# Minibinder variants against prefoldin subunit 2

The target is prefoldin subunit 2 from Ochrophyta.

Target sequence: MVDEASPDQQAVIQKYKQLESQCRQFVTKISELELERNEHDLVVRTLTPLSPTRKAFRLVGGVLVERTVASVLPSVQENRSNIQSVLENLQKMLDAKTGEMKEWKAKHNIKTQEEAQAEERRMQQQRGLEGPSEVA

Starting binder sequence: MTAAERFRERDKAEFARIGREHPDAAIFLLGAEIPGLSPEENAEVKEAAEDLLREFEEIRRERLQ

A model of the two together, with the target as the first chain:
């Protein structure tokens, strides 16, 4: 007879989980792009002190492509700048999604597993000390 | 043979060619994914390439001792 949750409650919980999953996806993408940006930073630092005419071979997909420092450095810096712009936009999107998730959680009184377990422990401790004392 | 092992052998040959033809050239990895490989395979290939590049630069610095 008793379900864990009604259809409406199940929908509320599913939307929260979807929002949480979207936040995790943004976090993962941000971390990946931060690593890529750092790779570009390293290349810039490595190439900047070199002569512009120095040959610079870029390893791309298992194939070495011959370039010069002069031809490579501006494109690496531009790519780095583009990655940074995407990161800034993703951070704004993550902040907005996080806010949406927190508002949904509060509006529907949703508890995380950790929060629910902590509340359950407090309620069990209260019952064990005082016994059931509900006021109808 | 893993994808990382296959590409390591190709990269080793190319680094040797570059060392002969362009002894002072910079070599850097800035990775595009290899089409047809899984994300895990691409990570292994990239790590192998980074290791090989580090080894090659050590040899170049020591003049192939």
């Amino acid at each position: 007879m008793v379900d864990e949750a009604s259809p409406d409650q199940q929908a509320v919980i599913q939307k929260y989980k979807q929002l949480e999953s979207q936040c995790r996806q943004f976090v993962t993408k941000i971390s990946e792009l931060e690593l890529e940006r750092n790779e570009h930073d390293l290349v810039v630092r490595t190439l900047t002190p070199l002569s512009p005419t120095r040959k610079a071979f870029r390893l791309v997909g298992g194939v070495l492509v011959e370039r010069t420092v002069a031809s490579v450095l501006p494109s690496v810096q531009e790519n780095r700048s583009n990655i940074q712009s995407v990161l800034e936009n993703l951070q704004k999107m993550l902040d907005a999604k996080t806010g949406e998730m927190k508002e949904w959680k509060a509006k529907h009184n949703i508890k995380t597993q950790e929060e629910a377990q902590a509340e359950e422990r407090r309620m069990q401790q209260q019952r064990g000390l005082e016994g059931p004392s509900e006021v109808a | 043979m893993t994808a990382a092992e296959r590409f390591r052998e190709r990269d080793k040959a190319e680094f040797a060619r570059i060392g002969r033809e362009h002894p002072d050239a910079a070599i850097f990895l800035l990775g595009a994914e290899i089409p047809g490989l899984s994300p895990e395979e691409n990570a292994e290939v990239k790590e192998a390439a980074e290791d090989l590049l580090r080894e090659f630069e050590e040899i170049r610095r020591e003049r192939l001792q």

All structures here are computed models, and the binding outcomes drawn from them are predictions, not measurements.

(1) L30D changes a binder loop leucine that rests against target E39, H40, V43, R58 and V76 and hydrogen-bonds to R58 through its backbone. Placed in the starting design, it shifts predicted binding unfavorably. The candidate has no reliable bound model, so its contacts are unknown. A short, charged side chain probably suits neither the target's two valines nor its acidic E39. The starting design remains the current lead.

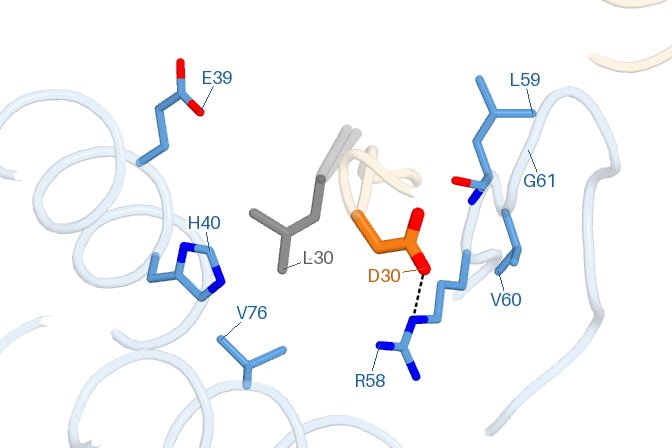
Binder L30D with target E39, H40, R58 and V76, showing the old side chain in gray, the new one in orange and target residues in blue. Only one of the repeated predictions is pictured each time, with dashes for its possible hydrogen bonds; the text counts only contacts that most of the models share.

(2) K46A removes a lysine in the binder's second helix that forms a salt bridge with target E39. The mutation is a predicted loss for binding and is dropped. The modeled placement becomes uncertain, but alanine cannot pair with a glutamate, so the missing charge is the likely cause.

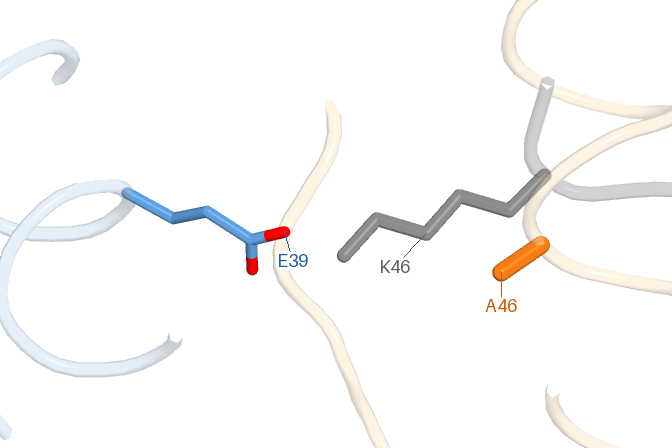
Binder K46A with target E39.

(3) K46G replaces the same lysine, the partner of target E39, with glycine. The change is predicted to hurt binding, and K46 stays. Again no dependable pose emerges. Glycine may loosen the helix, but since helix-friendly alanine also loses, the salt bridge is the simpler explanation for both.

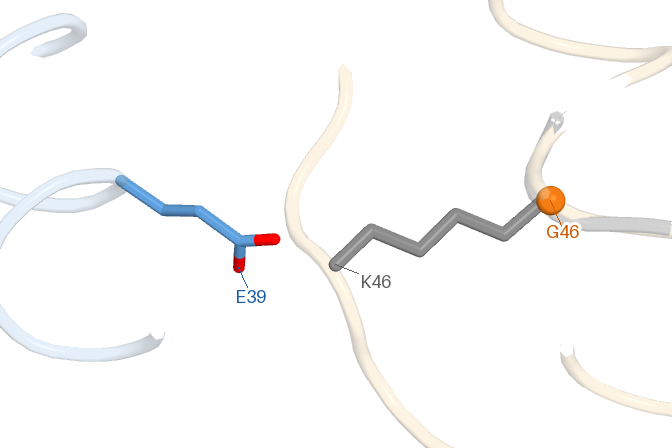
Binder K46G, laid onto the earlier design's pose, with target E39.

(4) A26E lengthens a binder strand residue that touches target A56 and shares backbone hydrogen bonds with target K55 and F57. In the current lead, it shifts computed binding favorably. The glutamate keeps the strand pairing and reaches target T46, L47 and L50, probably using its methylene groups to cover surface that alanine cannot. Elsewhere, binder F7 and A32 gain contact with target L59, while binder F28 loses target L47. This candidate becomes the current lead.

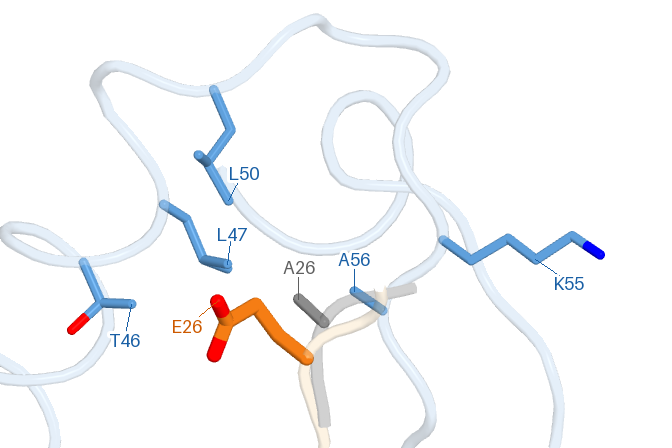
Binder A26E with target T46, L47, L50, K55 and A56.

(5) A32M enlarges a binder loop alanine lying against target L59. The mutation is a large loss for predicted binding and is discarded. With no trustworthy model of the complex, the reason is tentative: the space beside L59 may admit a methyl group but not a methionine.

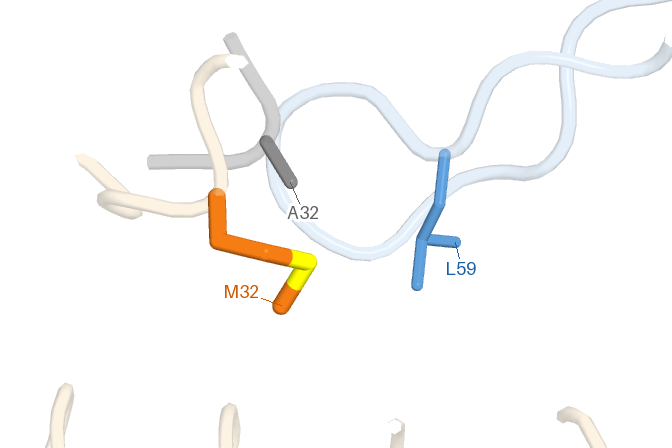
Binder A32M with target L59.

(6) F28I alters a binder strand residue whose ring contacts target V43, A56, R58, V72 and V76, and whose backbone pairs with target F57 and L59. The change helps modeled binding. Isoleucine keeps the backbone bonds and settles against target V43 and L47, while contacts from binder F7 to target G62 and binder E26 to target T46 lapse. Less is touched, so the benefit may lie in a better fit or in the preference of β-branched residues for strands. F28I joins A26E in the current lead.

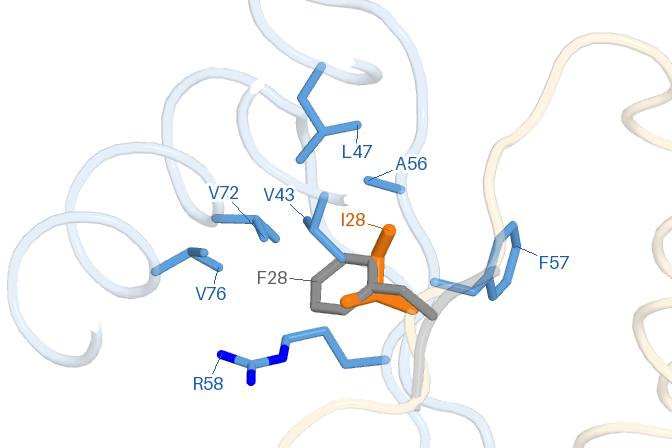
Binder F28I with target V43, L47, A56, R58, V72 and V76.

(7) E33R reverses the charge of a binder loop residue that only grazes target G61. Added to the current lead, it moves predicted binding unfavorably and is not kept. Arginine makes the same faint contact, and binder H22 loses a hydrogen bond to target K55. The local contacts do not explain the result.

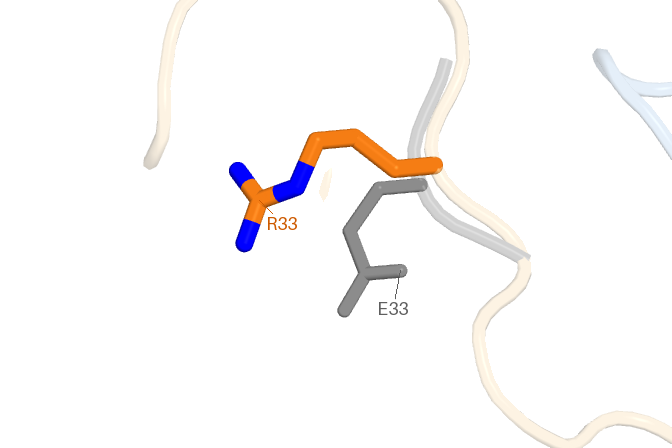
Binder E33R, with no target residue close enough to be drawn.

(8) L30N puts a neutral amide in place of the binder leucine that now covers target E39, H40, V43 and V76. It is a large computed loss for binding, so L30 stays. Asparagine keeps the backbone bond to target R58 and hydrogen-bonds to H40, but leaves the other three residues. Binder I28 picks up target V72, and the bond from binder H22 to target K55 goes. Together with L30D, this suggests that a polar group cannot replace hydrophobic cover here.

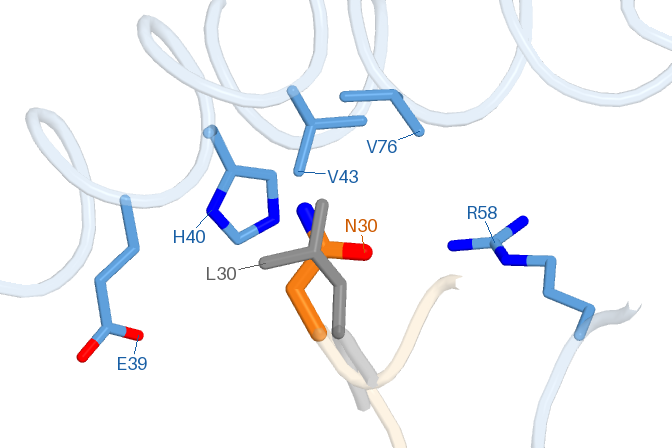
Binder L30N with target E39, H40, V43, R58 and V76.

(9) F15M swaps out a ring in the binder's first helix that leans on target L64. The change hurts predicted binding badly and is dropped. Methionine still meets L64, but binder F7 loses target L59 and binder H22 loses its bond to target K55. The rigid ring may brace the helix against the target in a way that a flexible chain cannot.

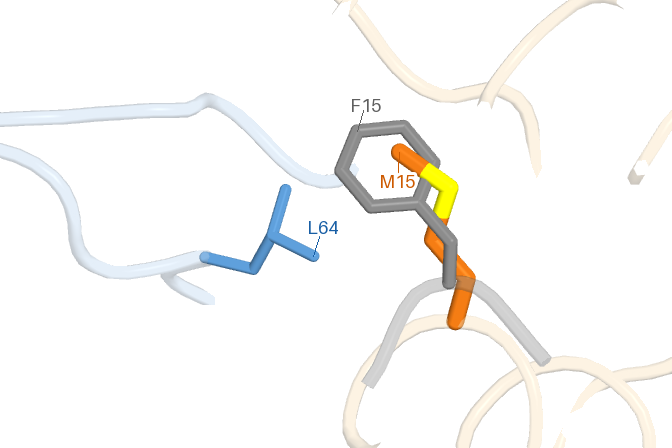
Binder F15M with target L64.

(10) A49V adds bulk in the binder's second helix, where alanine just brushes target L59. In the current lead, it shifts modeled binding unfavorably, and A49 is retained. Valine makes fuller contact with L59, while binder F7 moves from L59 to target G62 and the bond from binder H22 to target K55 disappears. Valine may be displacing a better partner for L59.

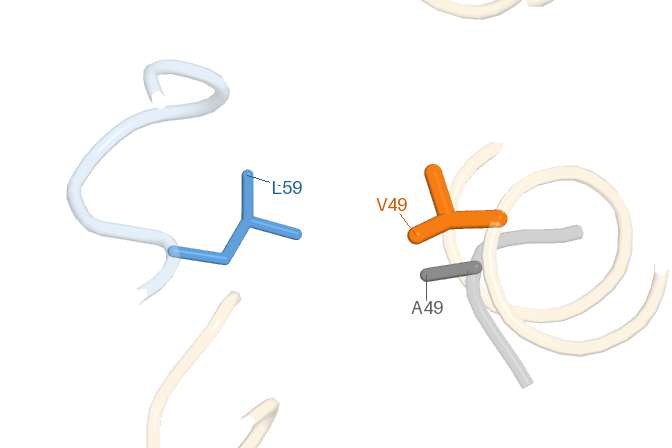
Binder A49V with target L59.

(11) H22W replaces a binder loop histidine that lies against target K55 and F57 and hydrogen-bonds to K55. The mutation is predicted to be roughly binding-neutral and is not adopted. Tryptophan keeps both packing partners and adds target E66, without the hydrogen bond. Either the extra surface compensates or the bond contributes little.

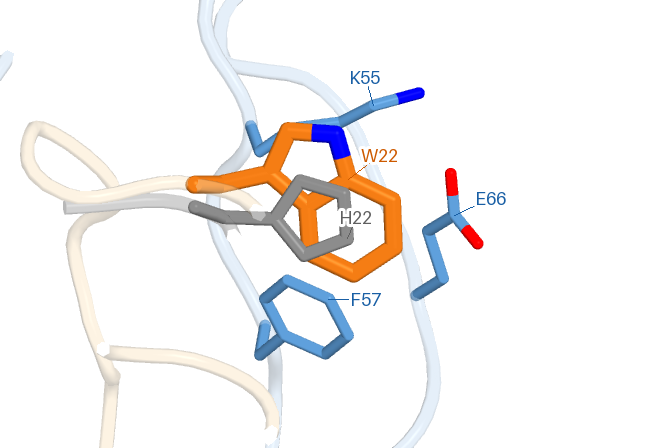
Binder H22W with target K55, F57 and E66.

(12) E50D shortens an acid in the binder's second helix that sits near the like charge of target E39. The change is about neutral for computed binding, so E50 stays. Aspartate has no persistent target contact, which suggests that any repulsion it relieves is minor.

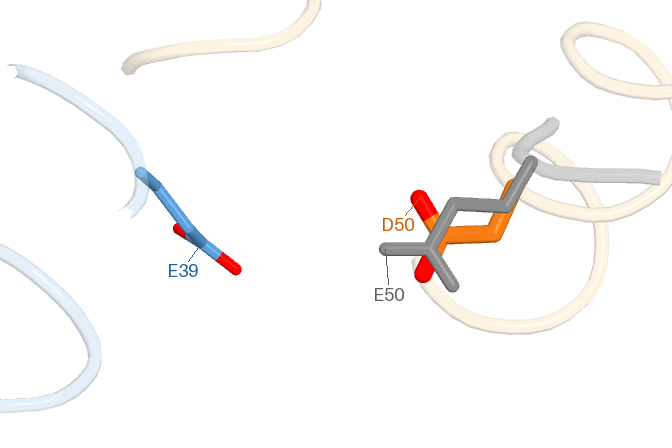
Binder E50D with target E39.

(13) G31N gives a side chain to a binder loop glycine in marginal contact with target L59. Placed in the current lead, it shifts predicted binding favorably. Asparagine lightly touches target E36, H40, R58, L59 and N79. Binder F7 and R10 gain contact with target G62, and binder E50 is no longer close to target E39. An amide may suit this largely polar patch, or the binder may seat itself better overall; no single contact clearly accounts for the gain. G31N is carried forward with A26E and F28I.

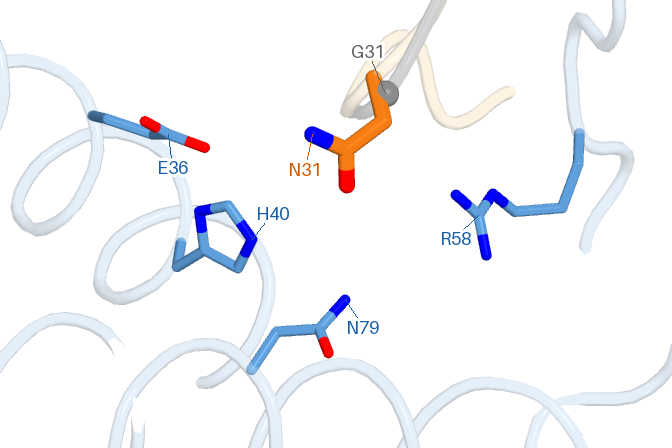
Binder G31N with target E36, H40, R58 and N79.

(14) E26W puts a large aromatic group where the binder's glutamate lies along target T46, L47 and L50. It is a predicted loss for binding and is set aside. Tryptophan keeps those neighbors and the strand pairing, but packing lapses between binder R10 and target G62 and between binder E14 and target L64. Its bulk may nudge the binder out of position without reaching any new partner.

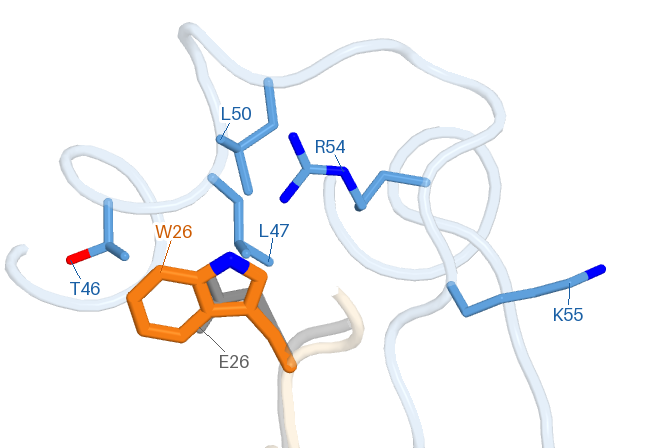
Binder E26W with target T46, L47, L50, R54 and K55.

(15) R10E reverses a charge in the binder's first helix, where arginine touches target G62 and hydrogen-bonds to its backbone. The change is essentially neutral for modeled binding, and the current lead stands. Glutamate makes no lasting target contact, so the arginine's interactions appear dispensable.

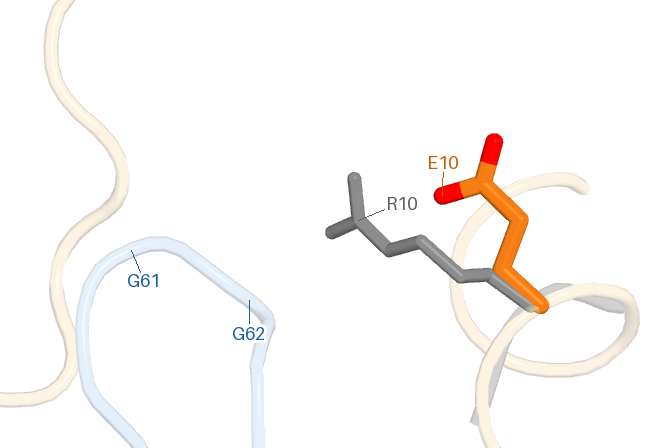
Binder R10E with target G61 and G62.

(16) E26D trims one methylene from the binder glutamate that spans target T46, L47 and L50. In the current lead, it causes a large unfavorable shift in predicted binding, and E26 is kept. Aspartate preserves the backbone bonds but reaches only L47, and binder R10 loses its packing with target G62. The charge is unchanged, so reach probably matters: alanine and aspartate seem too short, and tryptophan too bulky.

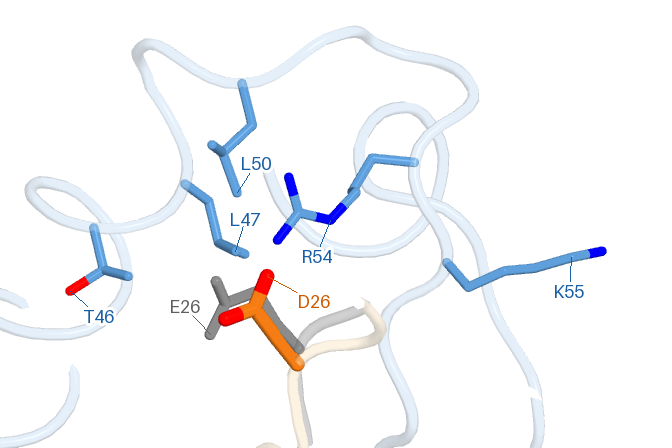
Binder E26D with target T46, L47, L50, R54 and K55.

(17) H22L puts an aliphatic side chain in place of the binder histidine that contacts target F57 and hydrogen-bonds to target K55. It is computed to be about binding-neutral, and H22 stays. Leucine rests against both residues without the hydrogen bond, while packing from binder R10 to target G62 and binder I18 to target L64 is lost. As with tryptophan, covering K55 and F57 seems sufficient, which makes the lost H22 bond an unlikely explanation for candidates 7 to 10.

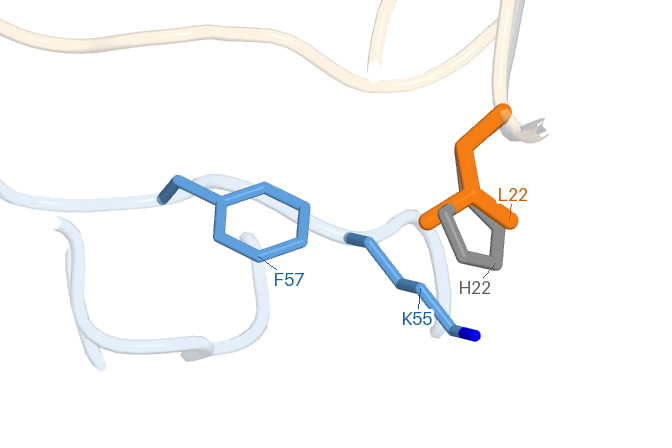
Binder H22L with target K55 and F57.

(18) D11M replaces an aspartate in the binder's first helix that skims target G62, V63 and L64. The change is close to neutral for predicted binding and is not carried forward. Methionine sits more firmly against L64, but binder E14 loses that contact, and binder F7 and R10 stop packing against target G62. The gain and the losses may cancel.

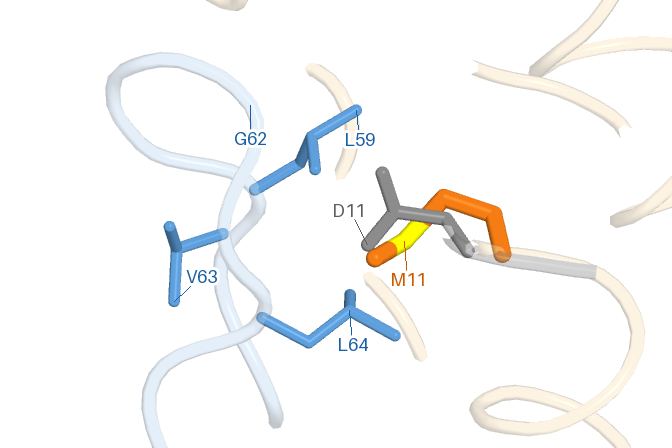
Binder D11M with target L59, G62, V63 and L64.

The best design is candidate 13, which carries A26E, F28I and G31N and is predicted to bind far better than the start.

Final binder sequence: MTAAERFRERDKAEFARIGREHPDAEIILLNAEIPGLSPEENAEVKEAAEDLLREFEEIRRERLQ

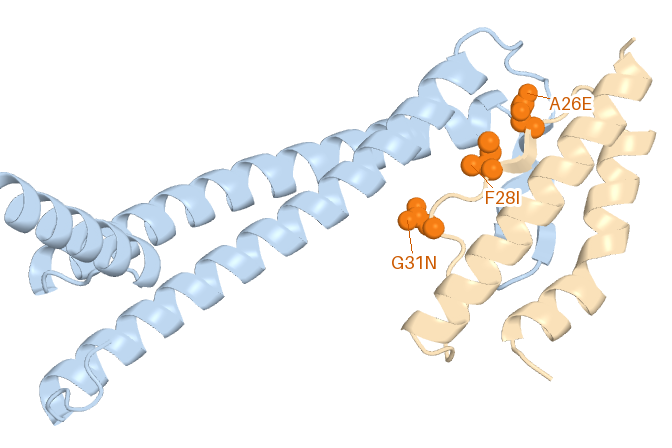
The whole final complex, with the target in pale blue, the binder in pale orange and side chains that differ from the start as orange spheres.

The predictions favor a binder whose strand pairs, through positions 26 and 28, with the backbone of target K55, F57 and L59. Position 26 does best with a long, flexible side chain, here glutamate, that reaches target T46, L47 and L50. Position 28 prefers isoleucine to phenylalanine against target V43 and L47. In the following loop, the models favor leucine at 30 over target V43 and V76, asparagine rather than glycine at 31, and glutamate rather than arginine at 33. Phenylalanine at 15 against target L64 and lysine at 46 opposite target E39 support the interface from the helices.

The same predictions argue against short polar residues at binder position 30, short or very bulky ones at 26, removing the ring at 15 or the charge at 46, and enlarging the alanines at 32 and 49 beside target L59. Binder position 22 accepts other side chains that cover target K55 and F57, and the mutations tried at binder positions 10, 11 and 50 make little predicted difference.